# Designing a nanobody against a peptidylprolyl isomerase

The starting design is a nanobody (VHH) modelled with all three CDR loops and part of its framework against the target, an FKBP-type peptidylprolyl isomerase.

Starting nanobody: QVQLQESGGGLVQPGGSLRLSCAASGSVEEILGMGWYRQPPGKQREWVATILNNGRTLYADSVKGRFAISRDNAKNTVYLQMNDLKPEDTAVYYCNAFPAVSSSWGQGTQVTVSS

Target: MGVHVETIAPGDGRTFPKRGQTCVVHYTGMLEDGKKFDSSRDRNKPFKFVMGKQEVIRGWEEGVAQMSVGQRAKMTISPDYAYGSTGHPGIIPPNATLIFDVELMKLE

Predicted structure:
């Protein structure tokens, strides 16, 4: 199914990431049962990635591209847009649906 | 971003040993775990071993008892000690760091186990 984006808080509605721009986000990643596996908020340091460079899983590239600056959203990502049947042993089980609470703070 | 550099591959006879190294640099505080994967000739990449930040290690069944993963936190380096090597261990070995999603991979180091 890919990625489903549910708005938690709206953004500006006009400034969306473009290929080549650096997205600055805060996120919390959870398994489908709510178990947290990672959070940039726990590190008190925003995470940065360049849109369109395949630096992140496909669900993030497609999901964050739908977000405008300032938006906070819940992204639900199917396994084929995340870590698939391989997962990341010890952290992400095989065939895991992932849930991310993502806030797009700015573009650089 | 986390940059990863593998080293230590080479040609070895069956029953021999090698130690692979993977040095991490960049945003290393974001790493929750590091691992090794391998891609045998003509096959898909497969998981080998993982070491988590809390020191927990996990191994694929095919390498348990022969391979040992370890970490030097001061150097941000992960090692894979490979003992009792077999021809089926021949592969390009890749280091991976989580959570920089699957895009944080090294360039790979070739391991060849041959008579």
């Amino acid at each position: 199914m890919g990625v489903h984006v549910e708005t938690i808080a709206p953004g500006d509605g006009r400034t969306f990431p473009k290929r080549g721009q650096t997205c600055v986000v805060h996120y919390t990643g959870m398994l489908e049962d709510g178990k947290k596996f990672d959070s940039s908020r726990d590190r008190n340091k925003p995470f940065k990635f360049v849109m369109g460079k395949q630096e992140v899983i496909r669900g993030w590239e497609e999901g964050v591209a739908q977000m405008s600056v300032g938006q906070r959203a819940k992204m639900t990502i199917s396994p084929d847009y995340a870590y698939g049947s391989t997962g990341h042993p010890g952290i992400i089980p095989p065939n895991a649906t992932l849930i991310f609470d993502v806030e797009l703070m700015k573009l650089e | 971003q986390v940059q990863l550099q593998e080293s230590g591959g080479g040609l070895v006879q069956p029953g021999g040993s090698l130690r692979l190294s993977c040095a991490a640099s960049g945003s290393v505080e974001e790493i929750l775990g590091m691992g090794w994967y391998r891609q045998p000739p003509g096959k898909q990449r497969e998981w080998v071993a993982t070491i988590l930040n809390n020191g927990r290690t996990l191994y694929a069944d095919s390498v348990k008892g022969r391979f040992a993963i370890s970490r030097d936190n001061a150097k941000n380096t992960v090692y894979l000690q490979m003992n009792d090597l077999k021809p089926e261990d021949t592969a390009v070995y890749y280091c991976n760091a989580f959570p920089a999603v699957s895009s944080s991979w090294g360039q790979g180091t070739q391991v060849t186990v041959s008579s």

All structures and outcomes here are computed predictions, with no experimental confirmation. Residues are numbered sequentially along each chain, not by an antibody scheme.

In CDR3, binder Phe98 nestles among target Tyr83, His88, Ile91 and Ile92, while binder Asn96 hydrogen-bonds to that histidine. CDR2 and the framework cover more of the same target loop. In CDR1, binder Glu29 forms a salt bridge with target Lys45, and binder Glu30 and Leu32 rest against target Phe47 and Asp38, respectively.

Each candidate carries substitutions in the binder and is compared with the parent, the best design so far.

## Candidate 1

Binder Ser103 only grazes target Glu55. What does the longer side chain of S103Q do?

Result: The substitution is predicted to be neutral. Gln103 reaches target Ile57 and Tyr83, but the added contact brings no evident gain, and the parent stays.

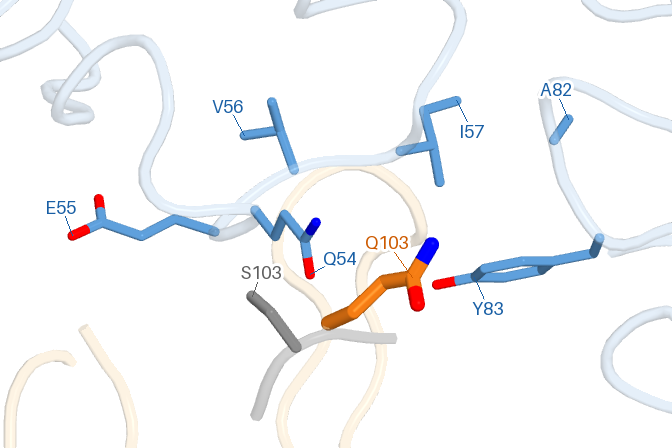
S103Q near target Glu55, Ile57 and Tyr83, with the old side chain gray, the new one orange and target residues blue. Here and below, any dashes link polar atoms that lie close in one sampled model; some don't hold up in repeat predictions, and the text doesn't count them.

## Candidate 2

Binder Phe98 contacts target Tyr83, His88, Ile91 and Ile92. How does F98Y, which adds a hydroxyl, fare?

Result: It ranks about level with the parent and is not kept. Tyr98 retains target His88 and Ile91 but loses the others, and binder Asn96 loses its hydrogen bond. The aromatic ring probably preserves the essential packing.

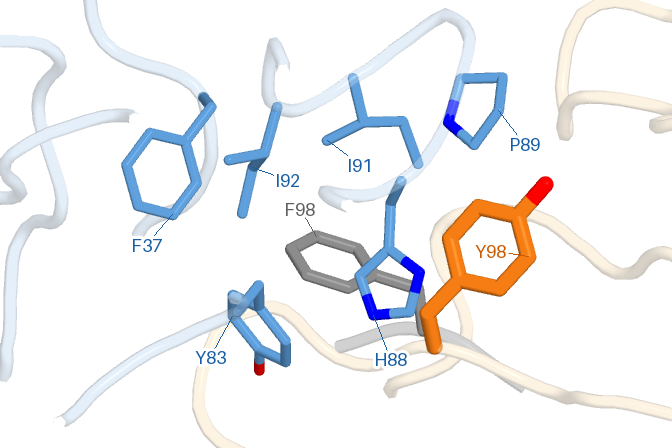
F98Y among target Tyr83, His88, Ile91 and Ile92.

## Candidate 3

Binder Leu32 lies against target Asp38. What happens when L32K puts a positive charge there?

Result: The calculation shows no real preference, so leucine stays. Lys32 rests against target Asp38 without a salt bridge, suggesting that its flexible chain simply stands in for leucine.

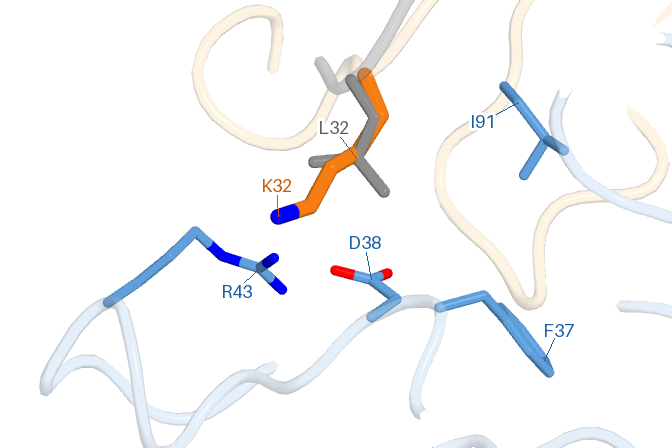
L32K near target Phe37, Asp38, Arg43 and Ile91.

## Candidate 4

Binder Leu32 contacts target Asp38, binder Leu58 contacts target Gly90, and binder Val101 brushes target Val56, Ile57 and Tyr83. What follows from L32T+L58I+V101E?

Result: The candidate scores below the parent, and its placement on the target is uncertain. A carboxylate near hydrophobic residues may be costly, but any of the three substitutions could be responsible.

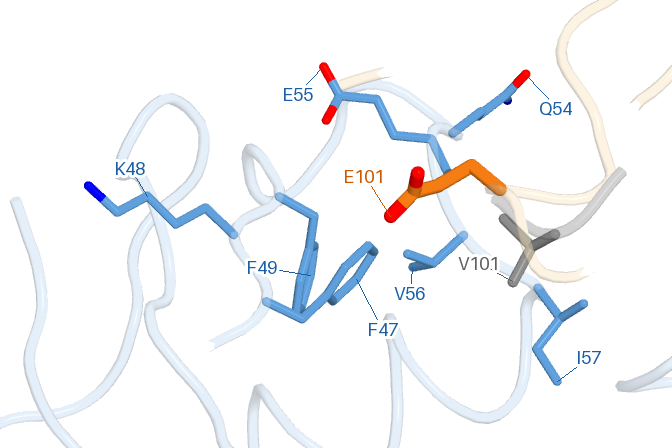
V101E, laid onto the parent's pose, near target Phe47, Glu55, Val56 and Ile57.

## Candidate 5

Binder Ser103 has only marginal contact with target Glu55. What does removing its side chain with S103G do?

Result: This is computed to be unfavorable, and no reliable binding geometry emerges. So faint a contact hardly explains the loss; glycine may instead make CDR3 too flexible.

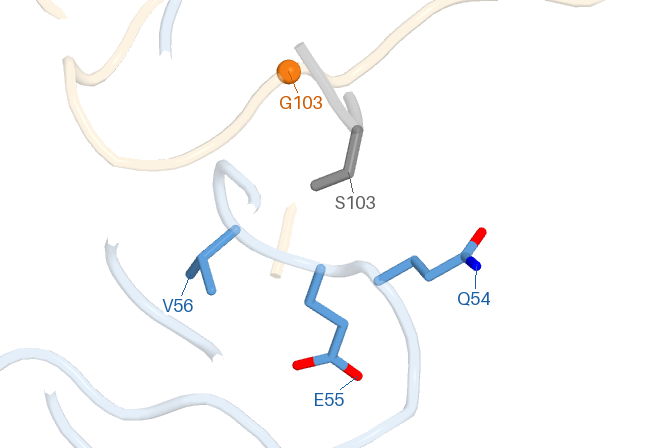
S103G beside target Gln54, Glu55 and Val56.

## Candidate 6

Binder Leu32 meets target Asp38, binder Phe98 sits among target Tyr83, His88, Ile91 and Ile92, and binder Ala100 has no consistent partner. How does L32F+F98I+A100S compare?

Result: It is disfavored by the calculation, which cannot place the nanobody with confidence. Losing the ring at position 98 is a plausible cause, though the substitutions cannot be separated.

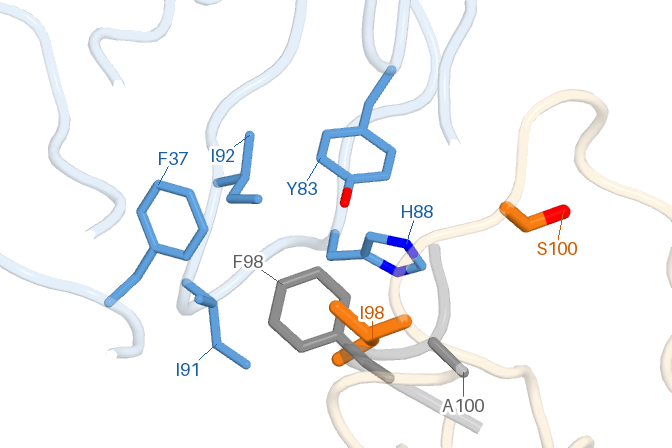
F98I+A100S near target Phe37, Tyr83, His88 and Ile91.

## Candidate 7

Binder Gly33 makes no lasting contact with the target. What is the effect of G33S?

Result: The substitution is predicted to be beneficial, and this candidate becomes the parent. Ser33 hydrogen-bonds to target His88, while binder Asn96 gives up its bond to that residue and binder Leu58 gains contact with target Pro89. Serine may hold the histidine from a better angle while stiffening CDR1.

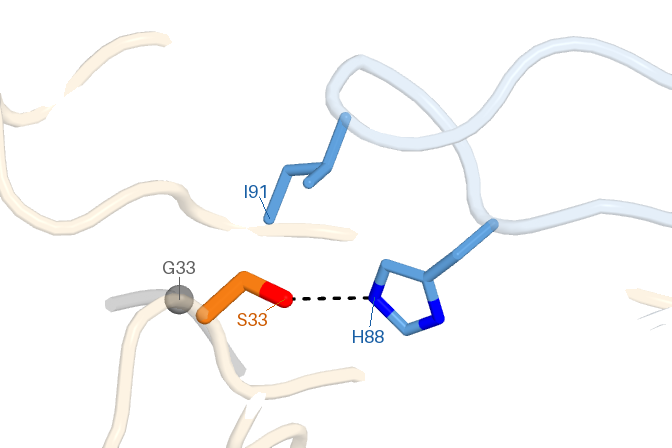
G33S beside target His88 and Ile91.

## Candidate 8

In this parent, binder Val101 occupies a pocket lined by target Tyr27, Phe47, Trp60 and Phe100, and shares a backbone hydrogen bond with target Ile57. What does V101T change?

Result: It scores about the same and is not adopted. Thr101 keeps these interactions except with target Phe100, and binder Ser102 gains a hydrogen bond to the backbone of target Glu55. Threonine's valine-like shape probably lets it fit.

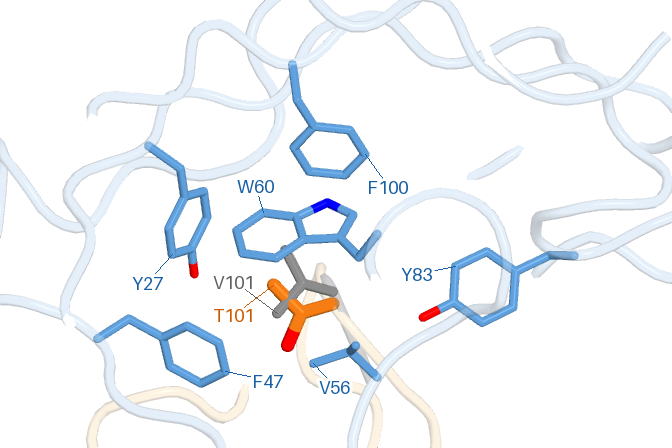
V101T among target Tyr27, Phe47, Trp60 and Phe100.

## Candidate 9

Binder Glu29 pairs with target Lys45, binder Val101 sits in the aromatic pocket, and binder Ser103 skims target Tyr83. Where does E29D+V101T+S103Q rank?

Result: It ranks higher, and all three substitutions are carried forward. Asp29 keeps the salt bridge, Thr101 stays in the pocket, and Gln103 settles against target Tyr83. Binder Ser102 again bonds to the backbone of target Glu55. V101T and S103Q are each neutral alone, the latter on an earlier parent, so small effects may be combining, and no single substitution earns the credit.

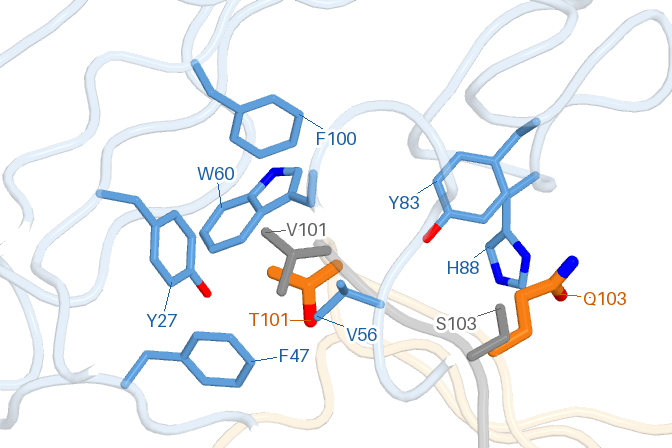
V101T+S103Q near target Tyr27, Phe47, Trp60 and Tyr83.

## Candidate 10

Binder Thr101 touches target Tyr27, Phe47 and Trp60 and bonds backbone to backbone with target Ile57. What does T101R do here?

Result: Arginine is predicted to be deleterious. It keeps these interactions and adds target Phe100, so the contacts alone do not explain the drop. A likely cost is burying a large, charged group in a hydrophobic pocket.

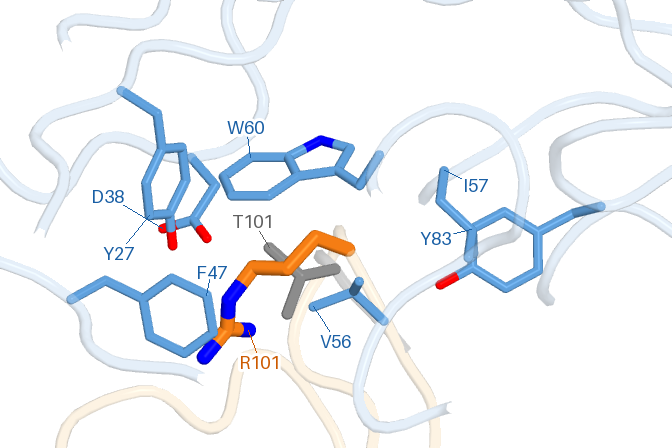
T101R among target Tyr27, Asp38, Phe47 and Trp60.

## Candidate 11

Binder Glu30 leans on target Phe47, binder Thr50 grazes target Pro89, and binder Thr101 occupies the pocket. How does E30L+T50S+T101S fare?

Result: It scores far below the parent, with no dependable arrangement of the complex. Serine at 101 lacks a methyl group that may help fill the pocket, but the other substitutions could matter as much.

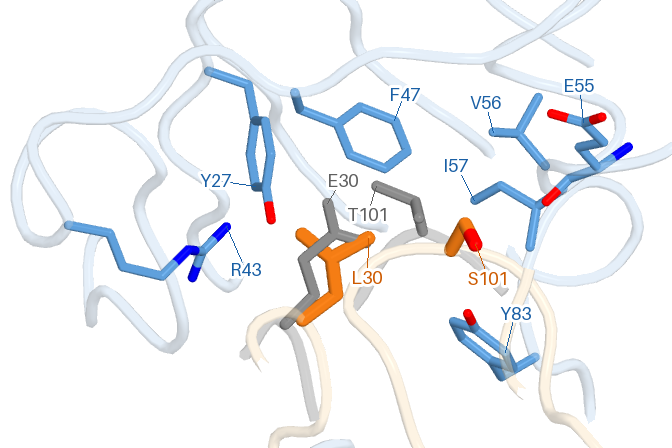
E30L+T101S, laid onto the parent's pose, near target Tyr27, Arg43, Phe47 and Ile57.

## Candidate 12

Binder Phe98 still contacts target Tyr83, His88, Ile91 and Ile92. What comes of making it small and polar with F98S?

Result: The calculation strongly disfavors it. Ser98 hydrogen-bonds to target His88, binder Leu52 reaches target Gly90, and the backbone of binder Ala100 bonds to target Asp38. These gains apparently cannot replace the ring's hydrophobic packing, much of which tyrosine can supply.

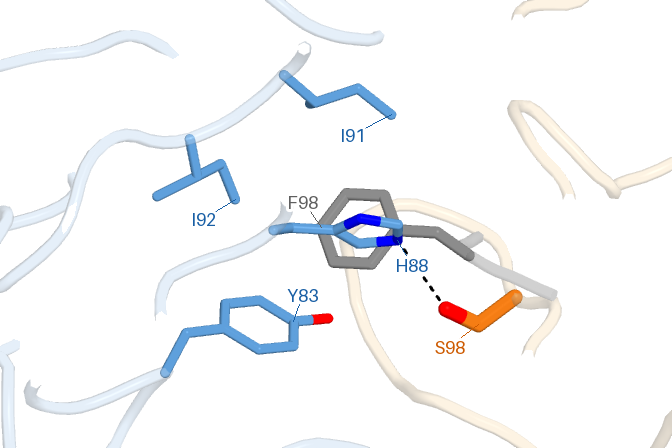
F98S among target Tyr83, His88, Ile91 and Ile92.

## Candidate 13

Binder Leu32 contacts target Asp38 and Ile91, while binder Thr50 and Pro99 lightly touch target Pro89 and Tyr83, respectively. What does L32S+T50R+P99L do?

Result: The combination is computed to be very unfavorable. Ser32 scarcely reaches target Asp38. Binder Arg50 and Gln103 now hydrogen-bond to target His88, and binder Ser33 no longer does. The Leu99 backbone bonds to target Tyr83, while binder Ala100 loses its own bond there and meets target Tyr27. Lost packing at 32 or rearrangement around the histidine may be responsible, but neither is isolated.

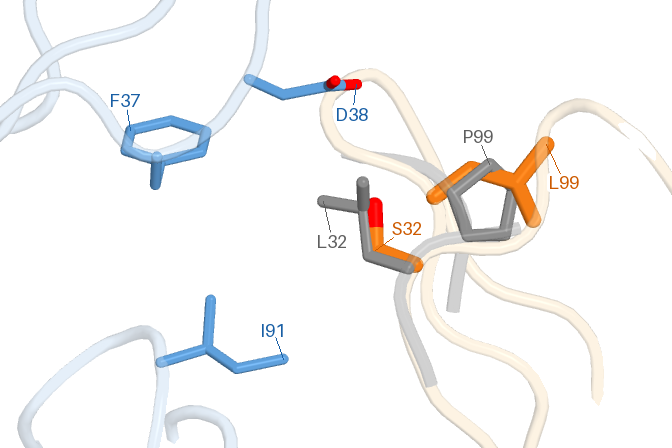
L32S+P99L with target Phe37, Asp38 and Ile91.

## Candidate 14

Binder Leu32 lies against target Asp38 and Ile91. What happens with the larger side chain of L32W?

Result: This candidate ranks far lower, and its position on the target is unresolved. Since flexible lysine is tolerated here on the starting design, the rigid indole is probably too bulky.

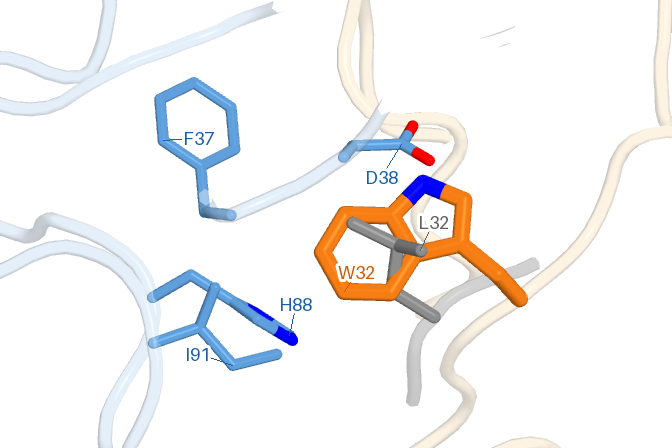
L32W near target Phe37, Asp38, His88 and Ile91.

## Candidate 15

Binder Pro99 makes only slight contact with target Tyr83. How does P99M compare with the parent?

Result: It is strongly favored by the calculation and becomes the parent. The Met99 backbone hydrogen-bonds to target Tyr83, and binder Ala100 gains contact with target Tyr27. Binder Leu32 loses target Ile91, and binder Ser102 loses its bond to target Glu55.

Replacing proline frees a backbone NH and relaxes the loop, which may matter more than the methionine side chain. Leu99 makes a similar bond in candidate 13, where the accompanying substitutions may have masked a benefit.

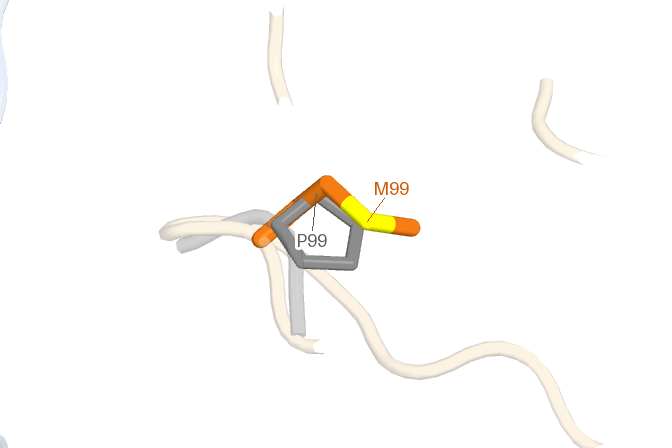
P99M, with no target residue close enough to be drawn.

## Candidate 16

Binder Asp29 rests against target Arg43 and forms a salt bridge with target Lys45. What does the reversion D29E do?

Result: It is predicted to be neutral, so aspartate stays. Glu29 makes both interactions, suggesting that a carboxylate of either length serves.

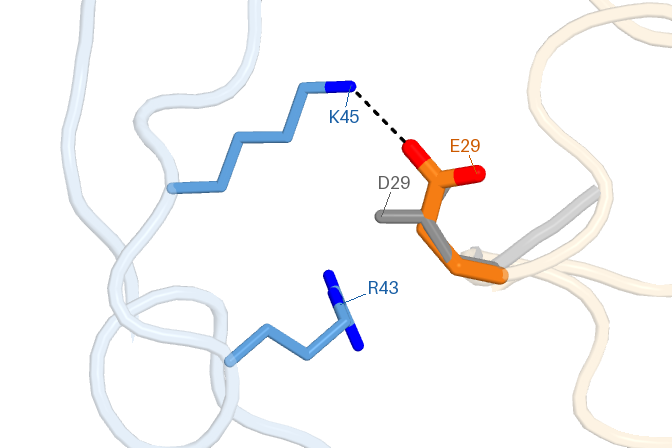
D29E beside target Arg43 and Lys45.

## What this target wants from a binder

The best design is candidate 15, which carries E29D+G33S+P99M+V101T+S103Q. It ranks far above the start, and its interface is predicted with confidence.

Final nanobody: QVQLQESGGGLVQPGGSLRLSCAASGSVDEILSMGWYRQPPGKQREWVATILNNGRTLYADSVKGRFAISRDNAKNTVYLQMNDLKPEDTAVYYCNAFMATSQSWGQGTQVTVSS

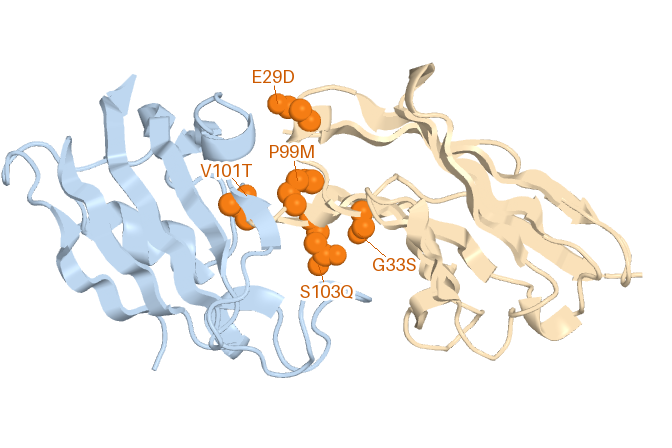
The final complex, with the target pale blue, the binder pale orange and side chains that differ from the start as orange spheres.

The predictions favor an interface carried by CDR3. Binder position 98 calls for an aromatic ring against target His88 and Ile91. Position 101 suits a compact, branched residue, valine or threonine, in the pocket of target Tyr27, Phe47 and Trp60. Between them, methionine is strongly preferred to proline at 99, probably because its backbone can bond to target Tyr83. Binder Gln103 also meets that tyrosine, though it shows no benefit alone.

In CDR1, the calculation favors serine at 33 for target His88, accepts either acidic residue at 29 for target Lys45, and tolerates leucine or lysine at 32.

The single substitutions it disfavors are tryptophan at 32, serine at 98, arginine at 101 and glycine at 103. Added contacts alone are a poor guide to predicted binding, as a side chain's size, charge and effect on the backbone must also suit its site.